Target, a TIGR02453 family protein from Actinomycetota: MTRVAAPAKIGTMTFTGFPDAAFEFYEGLEADNSKAYWQDHKAIYETAVKGPLTALLDELEPEFGQAKVFRPHRDVRFSADKSPYKTQQGAFLGTVVGVAGHYLAVDANGLLAGGGFRAHGTDQTKRMRAAVDSPAGAELERLVIDLRAAGFEIAGEQVATTPRGFAKDHPRIELLRHKELMALKRFGAPAWVSTTRARSEVEKAWRALGPINAWFAEHVGPSTQIGRPRR

Starting nanobody, numbered sequentially along the chain: DVQLVESGGGLVQPGGSLRLSCAASGFTFSYYDMGWFRQAPGKEREFIGSIRSRSGITFYAVSEKGRFTISRDNSKNTLYLQMNSLRPEDTAVYYCAAVLELDPFRIFYWGQGTLVTVSS

In silico complex, binder last:
């Protein structure tokens, strides 16, 4: 009995790129982040942003894991910035469950692809630091150098000072200060973003993150903490 | 190596003005929203205002009432805070921050702070 392929999602379309209207939508939202703007341009959001993103993610999920598309509304209850809408549309694919994955976003600046380690518990940060302080840390340092050379920016929450138990002059002190580590590549809005080439460029960027995500899978792994604070 | 270094703090008379600067390095400044915060002795860190990375649109806490102006120069990787009509209650350590939205979370980078003292 051959295995039946998973059914296509309702509303699935072939990905053909992000139109200029996607980026123009977010330019307008940045200038007027209001319910009136959103209601007046909701059809453009659906057809130019959410539709193409969903189509792209449907094509990428088999290799990179199940996608979560984030909600467009901001939670402003405890924020001085009362703008009701996020100025980007993001999605995350949990390629290495509980450890690392891939990130995609569309905003006024264009297309962004990234990924890396997201800490779900403090035990993971402790294991990362132990690995950075070992021979495995030289491998991570090399991977970071390679990613920067390929146009990625290294980001992620860091502590301000030397983490407890490590020397200030540690050769990899920069890596030790990270609580989590993301690599981000911003493509902007070149002409090819509105074509099927956008998929292949995202695939290439995400495959370039394969080795660093593998490093986190091997040396960090998922959290074993129950009911721990979310970060 | 991410660094945010504030400068321009010091002692100033009530009613005076100061201009704070924040020099940024180790990240792509033009992609980050920037903000100013302050912490008075014995109080929690308080939001002052922020400025969008691309549009340059600014947001200010209601309490500042138009006395402060935030600006940025992406070519110099520098954030500014112009403070006018200073009062003793403005005495605090002032921090700049860089913010990257990676919905559903934010990445914050913090400066070391610069002390502003407003007294006669």
């Amino acid at each position: 009995m051959t295995r039946v392929a998973a059914p296509a999602k309702i509303g699935t379309m072939t990905f053909t790129g992000f139109p200029d209207a996607a980026f123009e939508f977010y330019e307008g939202l940045e200038a007027d982040n209001s319910k009136a703007y959103w209601q007046d341009h909701k059809a453009i959001y659906e057809t130019a942003v959410k539709g193409p993103l969903t189509a792209l993610l449907d094509e990428l999920e088999p290799e990179f894991g199940q996608a979560k598309v984030f909600r467009p509304h901001r939670d402003v209850r405890f924020s001085a910035d009362k703008s009701p809408y996020k100025t980007q549309q993001g999605a995350f694919l949990g390629t290495v469950v509980g450890v690392a994955g891939h990130y995609l976003a569309v905003d006024a600046n264009g297309l962004l692809a990234g990924g890396g380690f997201r800490a779900h518990g403090t035990d993971q940060t402790k294991r990362m630091r132990a690995a950075v302080d070992s021979p495995a840390g030289a491998e991570l340092e090399r991977l970071v150098i390679d990613l920067r050379a390929a146009g990625f920016e290294i980001a992620g929450e860091q502590v301000a000072t030397t983490p407890r138990g490590f020397a200030k002059d540690h050769p990899r002190i920069e890596l030790l200060r990270h609580k989590e580590l993301m690599a981000l590549k911003r493509f902007g809005a070149p002409a090819w973003v509105s074509t099927t080439r956008a998929r292949s460029e995202v695939e290439k960027a995400w495959r370039a993150l394969g080795p660093i995500n593998a490093w986190f899978a091997e040396h960090v792994g998922p959290s074993t903490q129950i009911g721990r604070p979310r970060r | 190596d991410v660094q945010l270094v504030e400068s321009g703090g010091g002692l100033v008379q009530p009613g005076g003005s100061l201009r704070l600067s924040c020099a940024a390095s180790g990240f792509t400044f033009s992609y980050y929203d920037m903000g100013w915060f302050r912490q008075a002795p014995g109080k929690e860190r308080e939001f002052i205002g922020s400025i969008r990375s691309r549009s340059g649109i600014t947001f200010y806490a209601v309490s500042e009432k138009g006395r402060f102006t935030i600006s940025r120069d992406n070519s110099k990787n520098t954030l500014y805070l112009q403070m006018n009509s200073l009062r003793p209650e403005d005495t605090a350590v002032y921090y700049c921050a860089a913010v990257l939205e990676l919905d559903p979370f934010r990445i914050f980078y913090w400066g070391q702070g610069t002390l502003v003292t407003v007294s006669s």

All structures and binding outcomes here are computed, not measured.

## Design 1

What do R54K, L100E and D103S do to the starting binder?

Prediction: Predicted affinity falls sharply, and no reliable pose emerges. Originally, binder R54 and D103 form salt bridges with target E27 and K86, respectively, while L100 grazes target L184. Serine gives up a bridge and glutamate brings charge near a hydrophobic residue, but no edit is isolated. The start remains the incumbent, the best design so far.

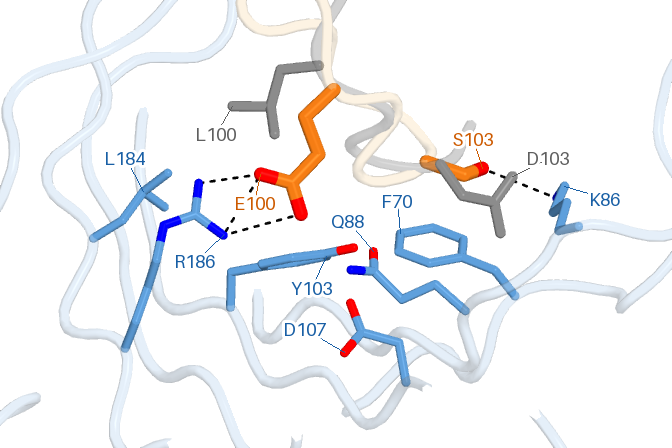
D103S and L100E near target K86 and L184, with old side chains gray, new ones orange and target residues blue. The close-ups each come from a single predicted structure, whose polar contacts are dashed; the text counts only contacts that most of the models share.

## Design 2

Does I57L in CDR2 matter?

Prediction: Predicted affinity holds steady, and the incumbent stays. Isoleucine rests against target A31, whereas leucine only brushes neighboring E30. This helix appears to tolerate either hydrophobic shape.

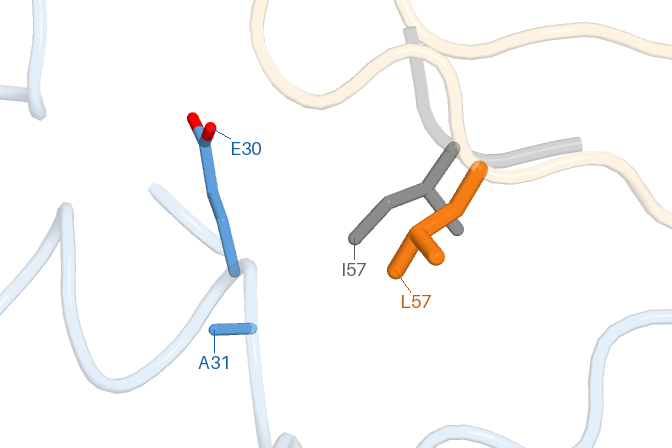
I57L beside target E30 and A31.

## Design 3

How does the binder fare with Y32K, L100D and P104W?

Prediction: Predicted affinity drops steeply, so the edits are discarded. They replace the tyrosine that hydrogen-bonds to target E153, put an acid at binder position 100 again, and enlarge the residue lying against target F70. Without a dependable pose, the cause is uncertain.

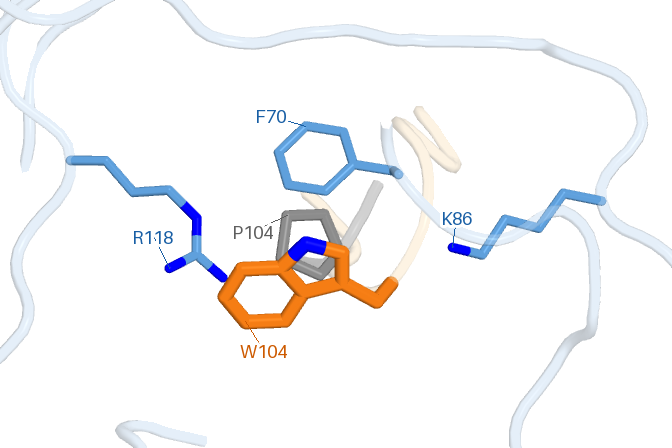
P104W near target F70, K86 and R118.

## Design 4

What follows from L102N in CDR3?

Prediction: Predicted affinity falls, and leucine stays. Binder L102 nestles against target Y103 and L184, while the variant has no trustworthy pose. Asparagine is similar in size but polar, so this patch probably needs a hydrophobic partner.

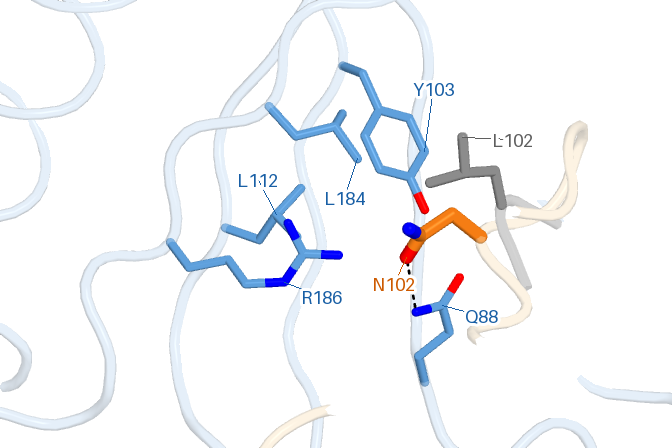
L102N near target Y103 and L184.

## Design 5

What happens with Y31Q, D103Y and I107T?

Prediction: Little changes in predicted affinity, and the incumbent stands. Binder residue 31 moves from target R186 to N109. The new tyrosine loses the salt bridge to target K86 but still touches it and F70, while threonine adds a hydrogen bond to the target's G156 backbone. Gains and losses may cancel.

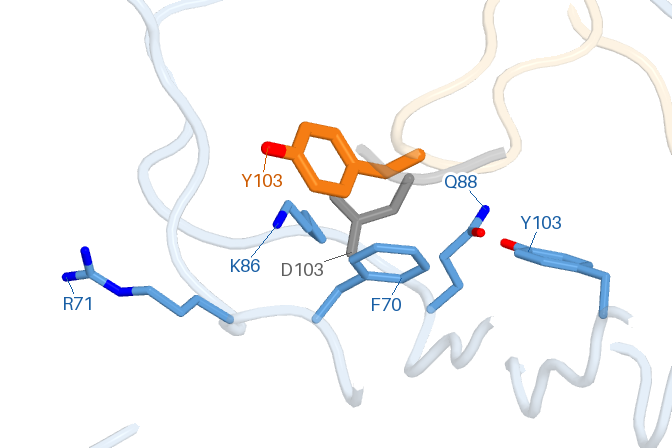
D103Y beside target F70 and K86.

## Design 6

How do E101Q, P104G and F105W in CDR3 affect binding?

Prediction: Predicted affinity rises, and all three enter the incumbent. Where binder F105 leaned on target R118, the larger W105 also reaches target F92, Y103, G115, G116, F117 and M182. Binder Q101 loses a backbone hydrogen bond to target Q88, and G104 gives up proline's contact with target F70. Meanwhile, binder D103 gains hydrogen bonds to target Q88 and Y103. Glycine's flexibility may let its neighbors settle in.

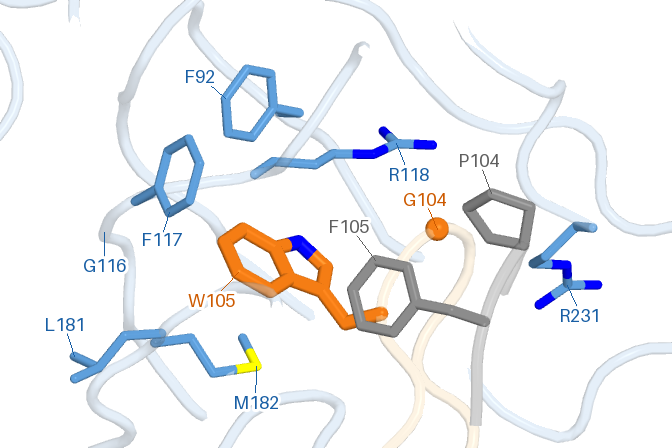
F105W and P104G near target F92, R118 and M182, with the old binder laid onto the new pose.

## Design 7

What comes of F27V, Y31N and L100F?

Prediction: Predicted affinity declines, and none is kept. Binder residue 27 still skims target E153, and F100 gains contact with target L112, L184 and R186. However, N31 loses tyrosine's close fit against target N109 and R186, which may outweigh that gain.

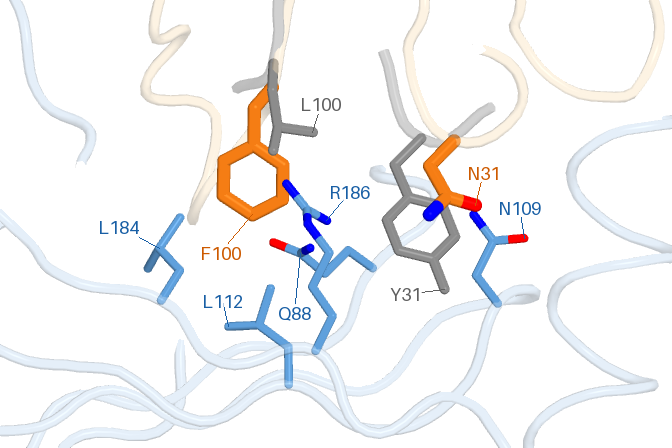
L100F and Y31N near target N109, L184 and R186.

## Design 8

What does the reversal W105F do?

Prediction: Predicted affinity is about the same, so W105 stays. Phenylalanine covers less of the target but touches its Y103, M182 and L184. Either aromatic ring seems adequate, suggesting that tryptophan alone does not explain design 6.

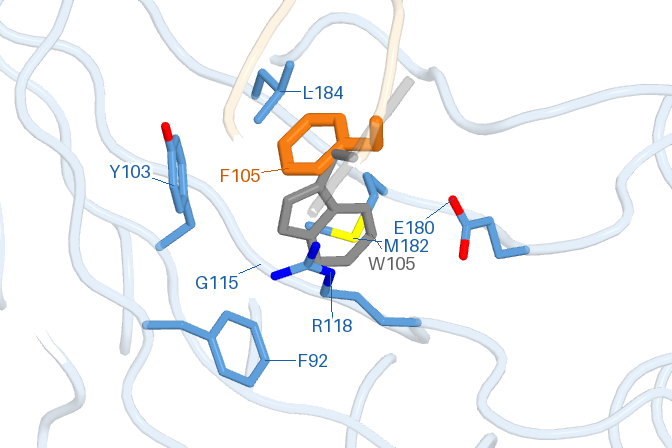
W105F among target F92, Y103, M182 and L184.

## Design 9

Where do F59K, W105M and Y109N lead?

Prediction: Predicted affinity falls, leaving the incumbent in place. In a shifted pose, binder K59 adds a salt bridge to target D81, but M105 makes no lasting contact. Binder N109 trades tyrosine's hydrogen bond to target E153 for contact with A155. The new charge pair apparently cannot offset losing the aromatic rings.

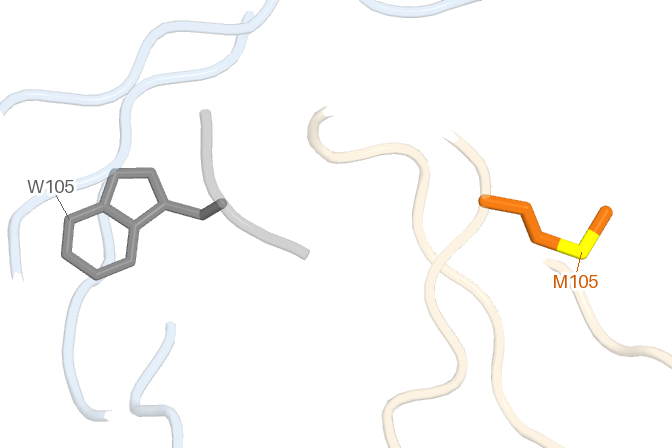
W105M, with the old binder laid onto the new pose and no target residue close enough to draw.

## Design 10

Does the reversal Q101E change anything?

Prediction: Predicted affinity stays level, and Q101 remains. Both side chains merely graze target Q88, so charge here seems unimportant. Together with design 8, this points toward P104G as the useful edit in design 6, though it is not tested alone.

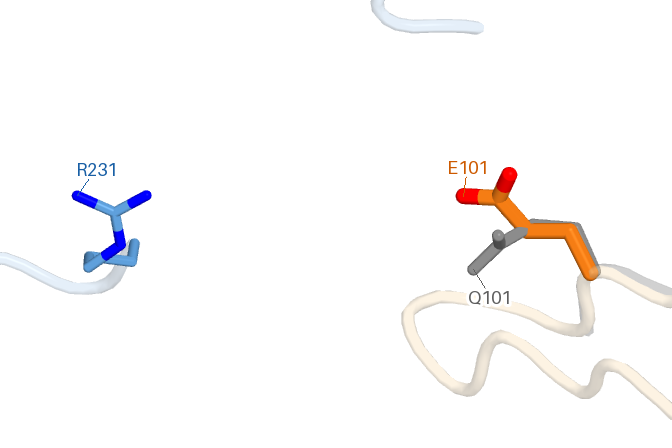
Q101E near target R231.

## Design 11

What is the effect of F27Y, Y32N and D103T?

Prediction: Predicted affinity goes down, and the edits are dropped. Binder Y27 remains marginal, while N32 loses tyrosine's hydrogen bond and contact with target E153. Binder T103 hydrogen-bonds to target Q88 but cannot form the salt bridge to K86. Since design 5 tolerates losing that bridge, Y32N is a plausible contributor.

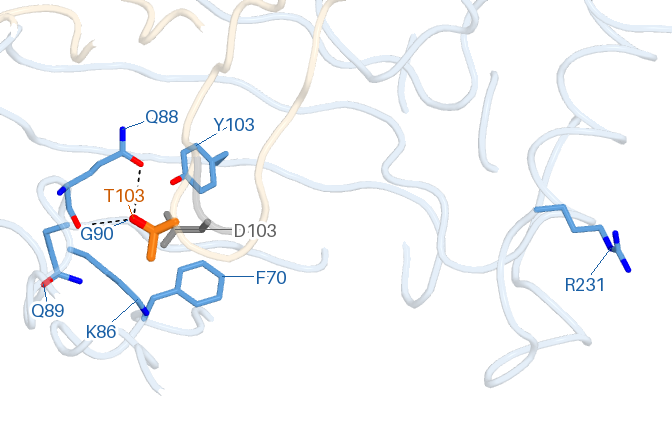
D103T among target F70, K86, Q88 and G90.

## Design 12

How does R54V in CDR2 play out?

Prediction: Predicted affinity rises, and V54 joins the incumbent. Valine keeps contact with target E30 and A108 but surrenders arginine's salt bridges to E27 and E30 and its hydrogen bond to N109. The pose shifts, and binder R52 switches its salt bridge from target D81 to E30. A compact hydrophobic residue may allow better seating against the helix.

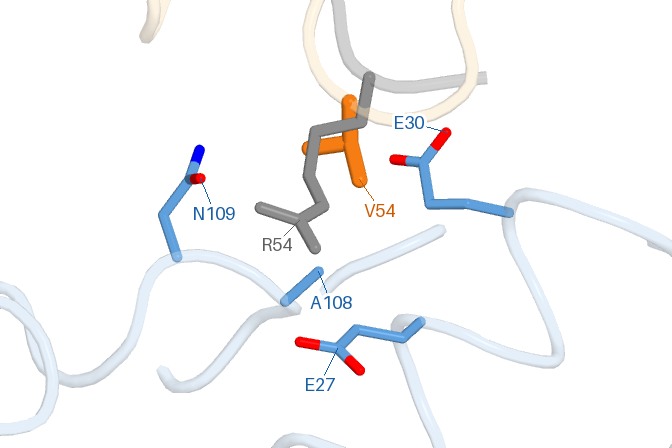
R54V near target E27, E30, A108 and N109.

## Design 13

What if V54K, D103L and G104W come together?

Prediction: There is a large fall in predicted affinity, so the incumbent stays. Binder K54 pairs with target E27, L103 exchanges the salt bridge to target K86 for hydrophobic contacts, and W104 meets target F70 and R118. These contacts do not readily explain the fall, though replacing glycine may strain the loop.

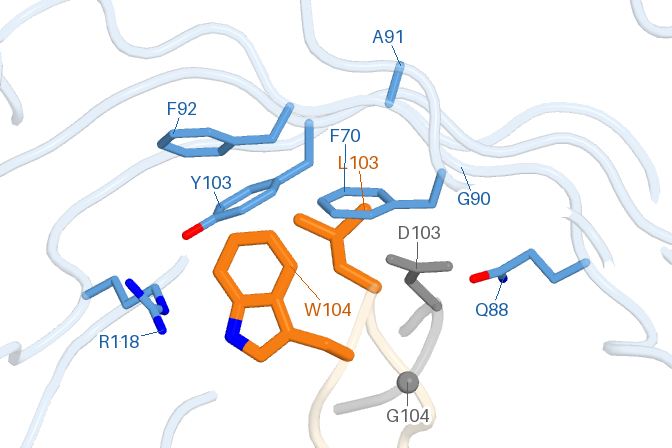
D103L and G104W among target F70, F92, Y103 and R118.

## Design 14

What do V99M, Q101D and F108K in CDR3 bring?

Prediction: Predicted affinity climbs, and all three are carried forward. Binder positions 99 and 108 make no persistent target contact before or after, and D101 loses a backbone hydrogen bond to target Q88. The benefit may be indirect, through loop shape: binder D103 regains a hydrogen bond to target Q88, and W105 again meets target F92 and G116.

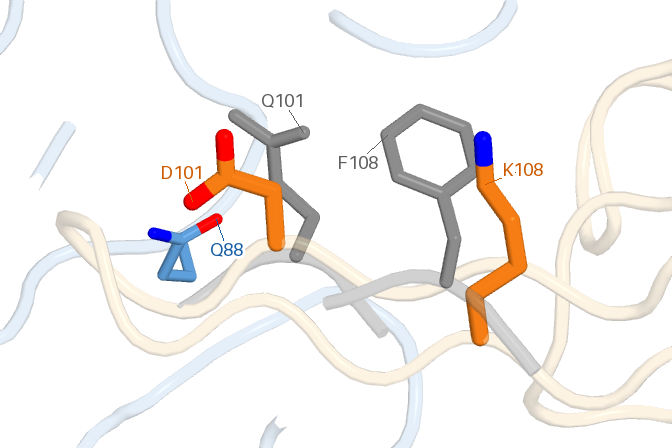
Q101D and F108K, shown with target Q88.

## Design 15

How does binding respond to S55G in CDR2?

Prediction: Predicted affinity plunges, and serine stays. Binder S55 sits against target E30, whereas the glycine variant cannot be placed reliably. Removing the side chain may both erase that contact and loosen the loop.

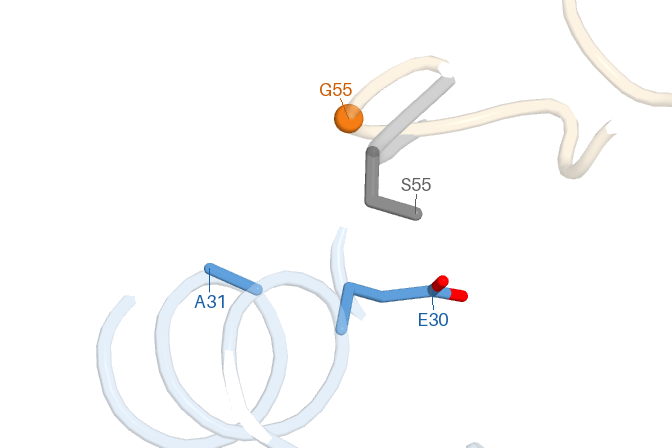
S55G near target E30 and A31, with the variant laid onto the earlier pose.

## Design 16

What about S55R at the same position?

Prediction: Predicted affinity falls, and the incumbent holds. Arginine touches target A31 instead of E30 and forms no salt bridge, despite the nearby acids. Along with the glycine result, this suggests that serine's small side chain suits the spot.

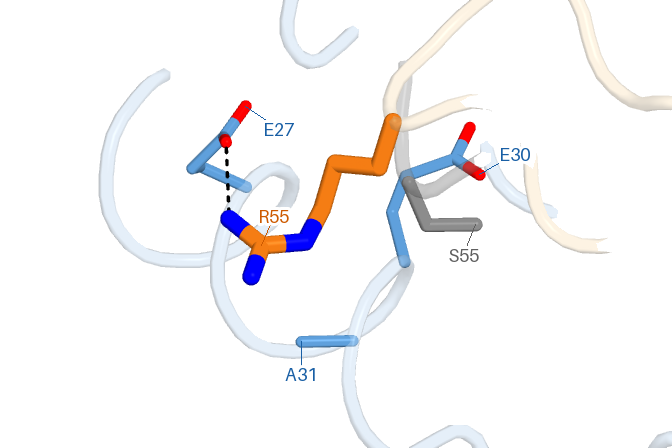
S55R near target E27, E30 and A31.

## Design 17

What results from Y31D, I57K and I107V?

Prediction: Predicted affinity falls heavily, no credible pose forms, and the edits are set aside. In the incumbent, Y31 contacts target N109 and R186, I57 meets target A31, and I107 lies against target A155 and M182. Adding charges and trimming hydrophobic surface may disrupt these fits, but the effects cannot be separated.

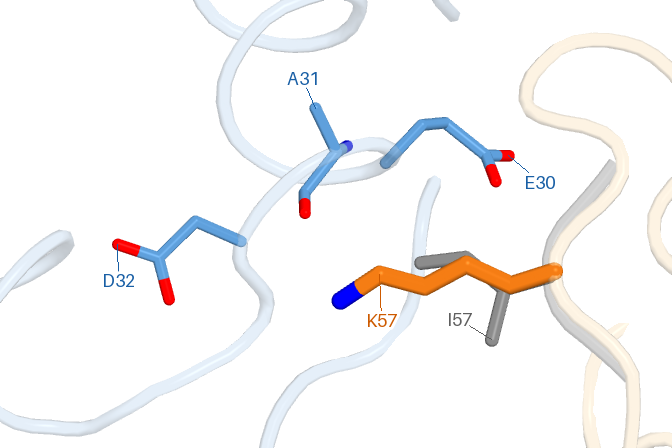
I57K near target E30, A31 and D32, with the variant laid onto the earlier pose.

## What does this target want from a binder?

Design 14 is the best overall, carrying R54V, V99M, E101D, P104G, F105W and F108K. Its predicted affinity is far above the start's, and its interface is modelled with moderate confidence.

Final sequence: DVQLVESGGGLVQPGGSLRLSCAASGFTFSYYDMGWFRQAPGKEREFIGSIRSVSGITFYAVSEKGRFTISRDNSKNTLYLQMNSLRPEDTAVYYCAAMLDLDGWRIKYWGQGTLVTVSS

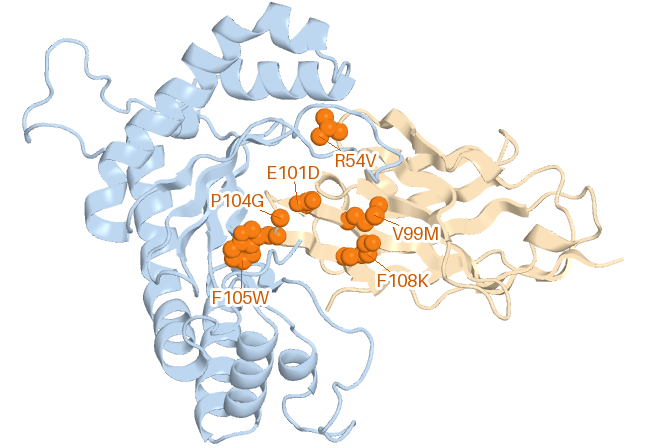
The final complex, with the target pale blue, the binder pale orange and side chains that differ from the start as orange spheres.

In CDR3, the predictions favor hydrophobic L102 against target Y103 and L184, and an aromatic residue at 105 near target M182, probably helped by flexible G104. Binder D103 pairs with target K86 and hydrogen-bonds to Q88, although tyrosine is tolerated there in one combination.

In CDR2, they favor compact V54 and small S55 against target E30, which also pairs with binder R52, plus a hydrophobic residue at 57. The favored designs keep binder Y31 against target R186, and binder Y32 and Y109 hydrogen-bonded to target E153.

The predictions disfavor asparagine at binder position 102 and glycine or arginine at 55. Acids at 100, tryptophan at 104 and loss of Y32 also look unfavorable, though that evidence comes only from combined edits. Extra contacts or salt bridges do not reliably raise predicted affinity.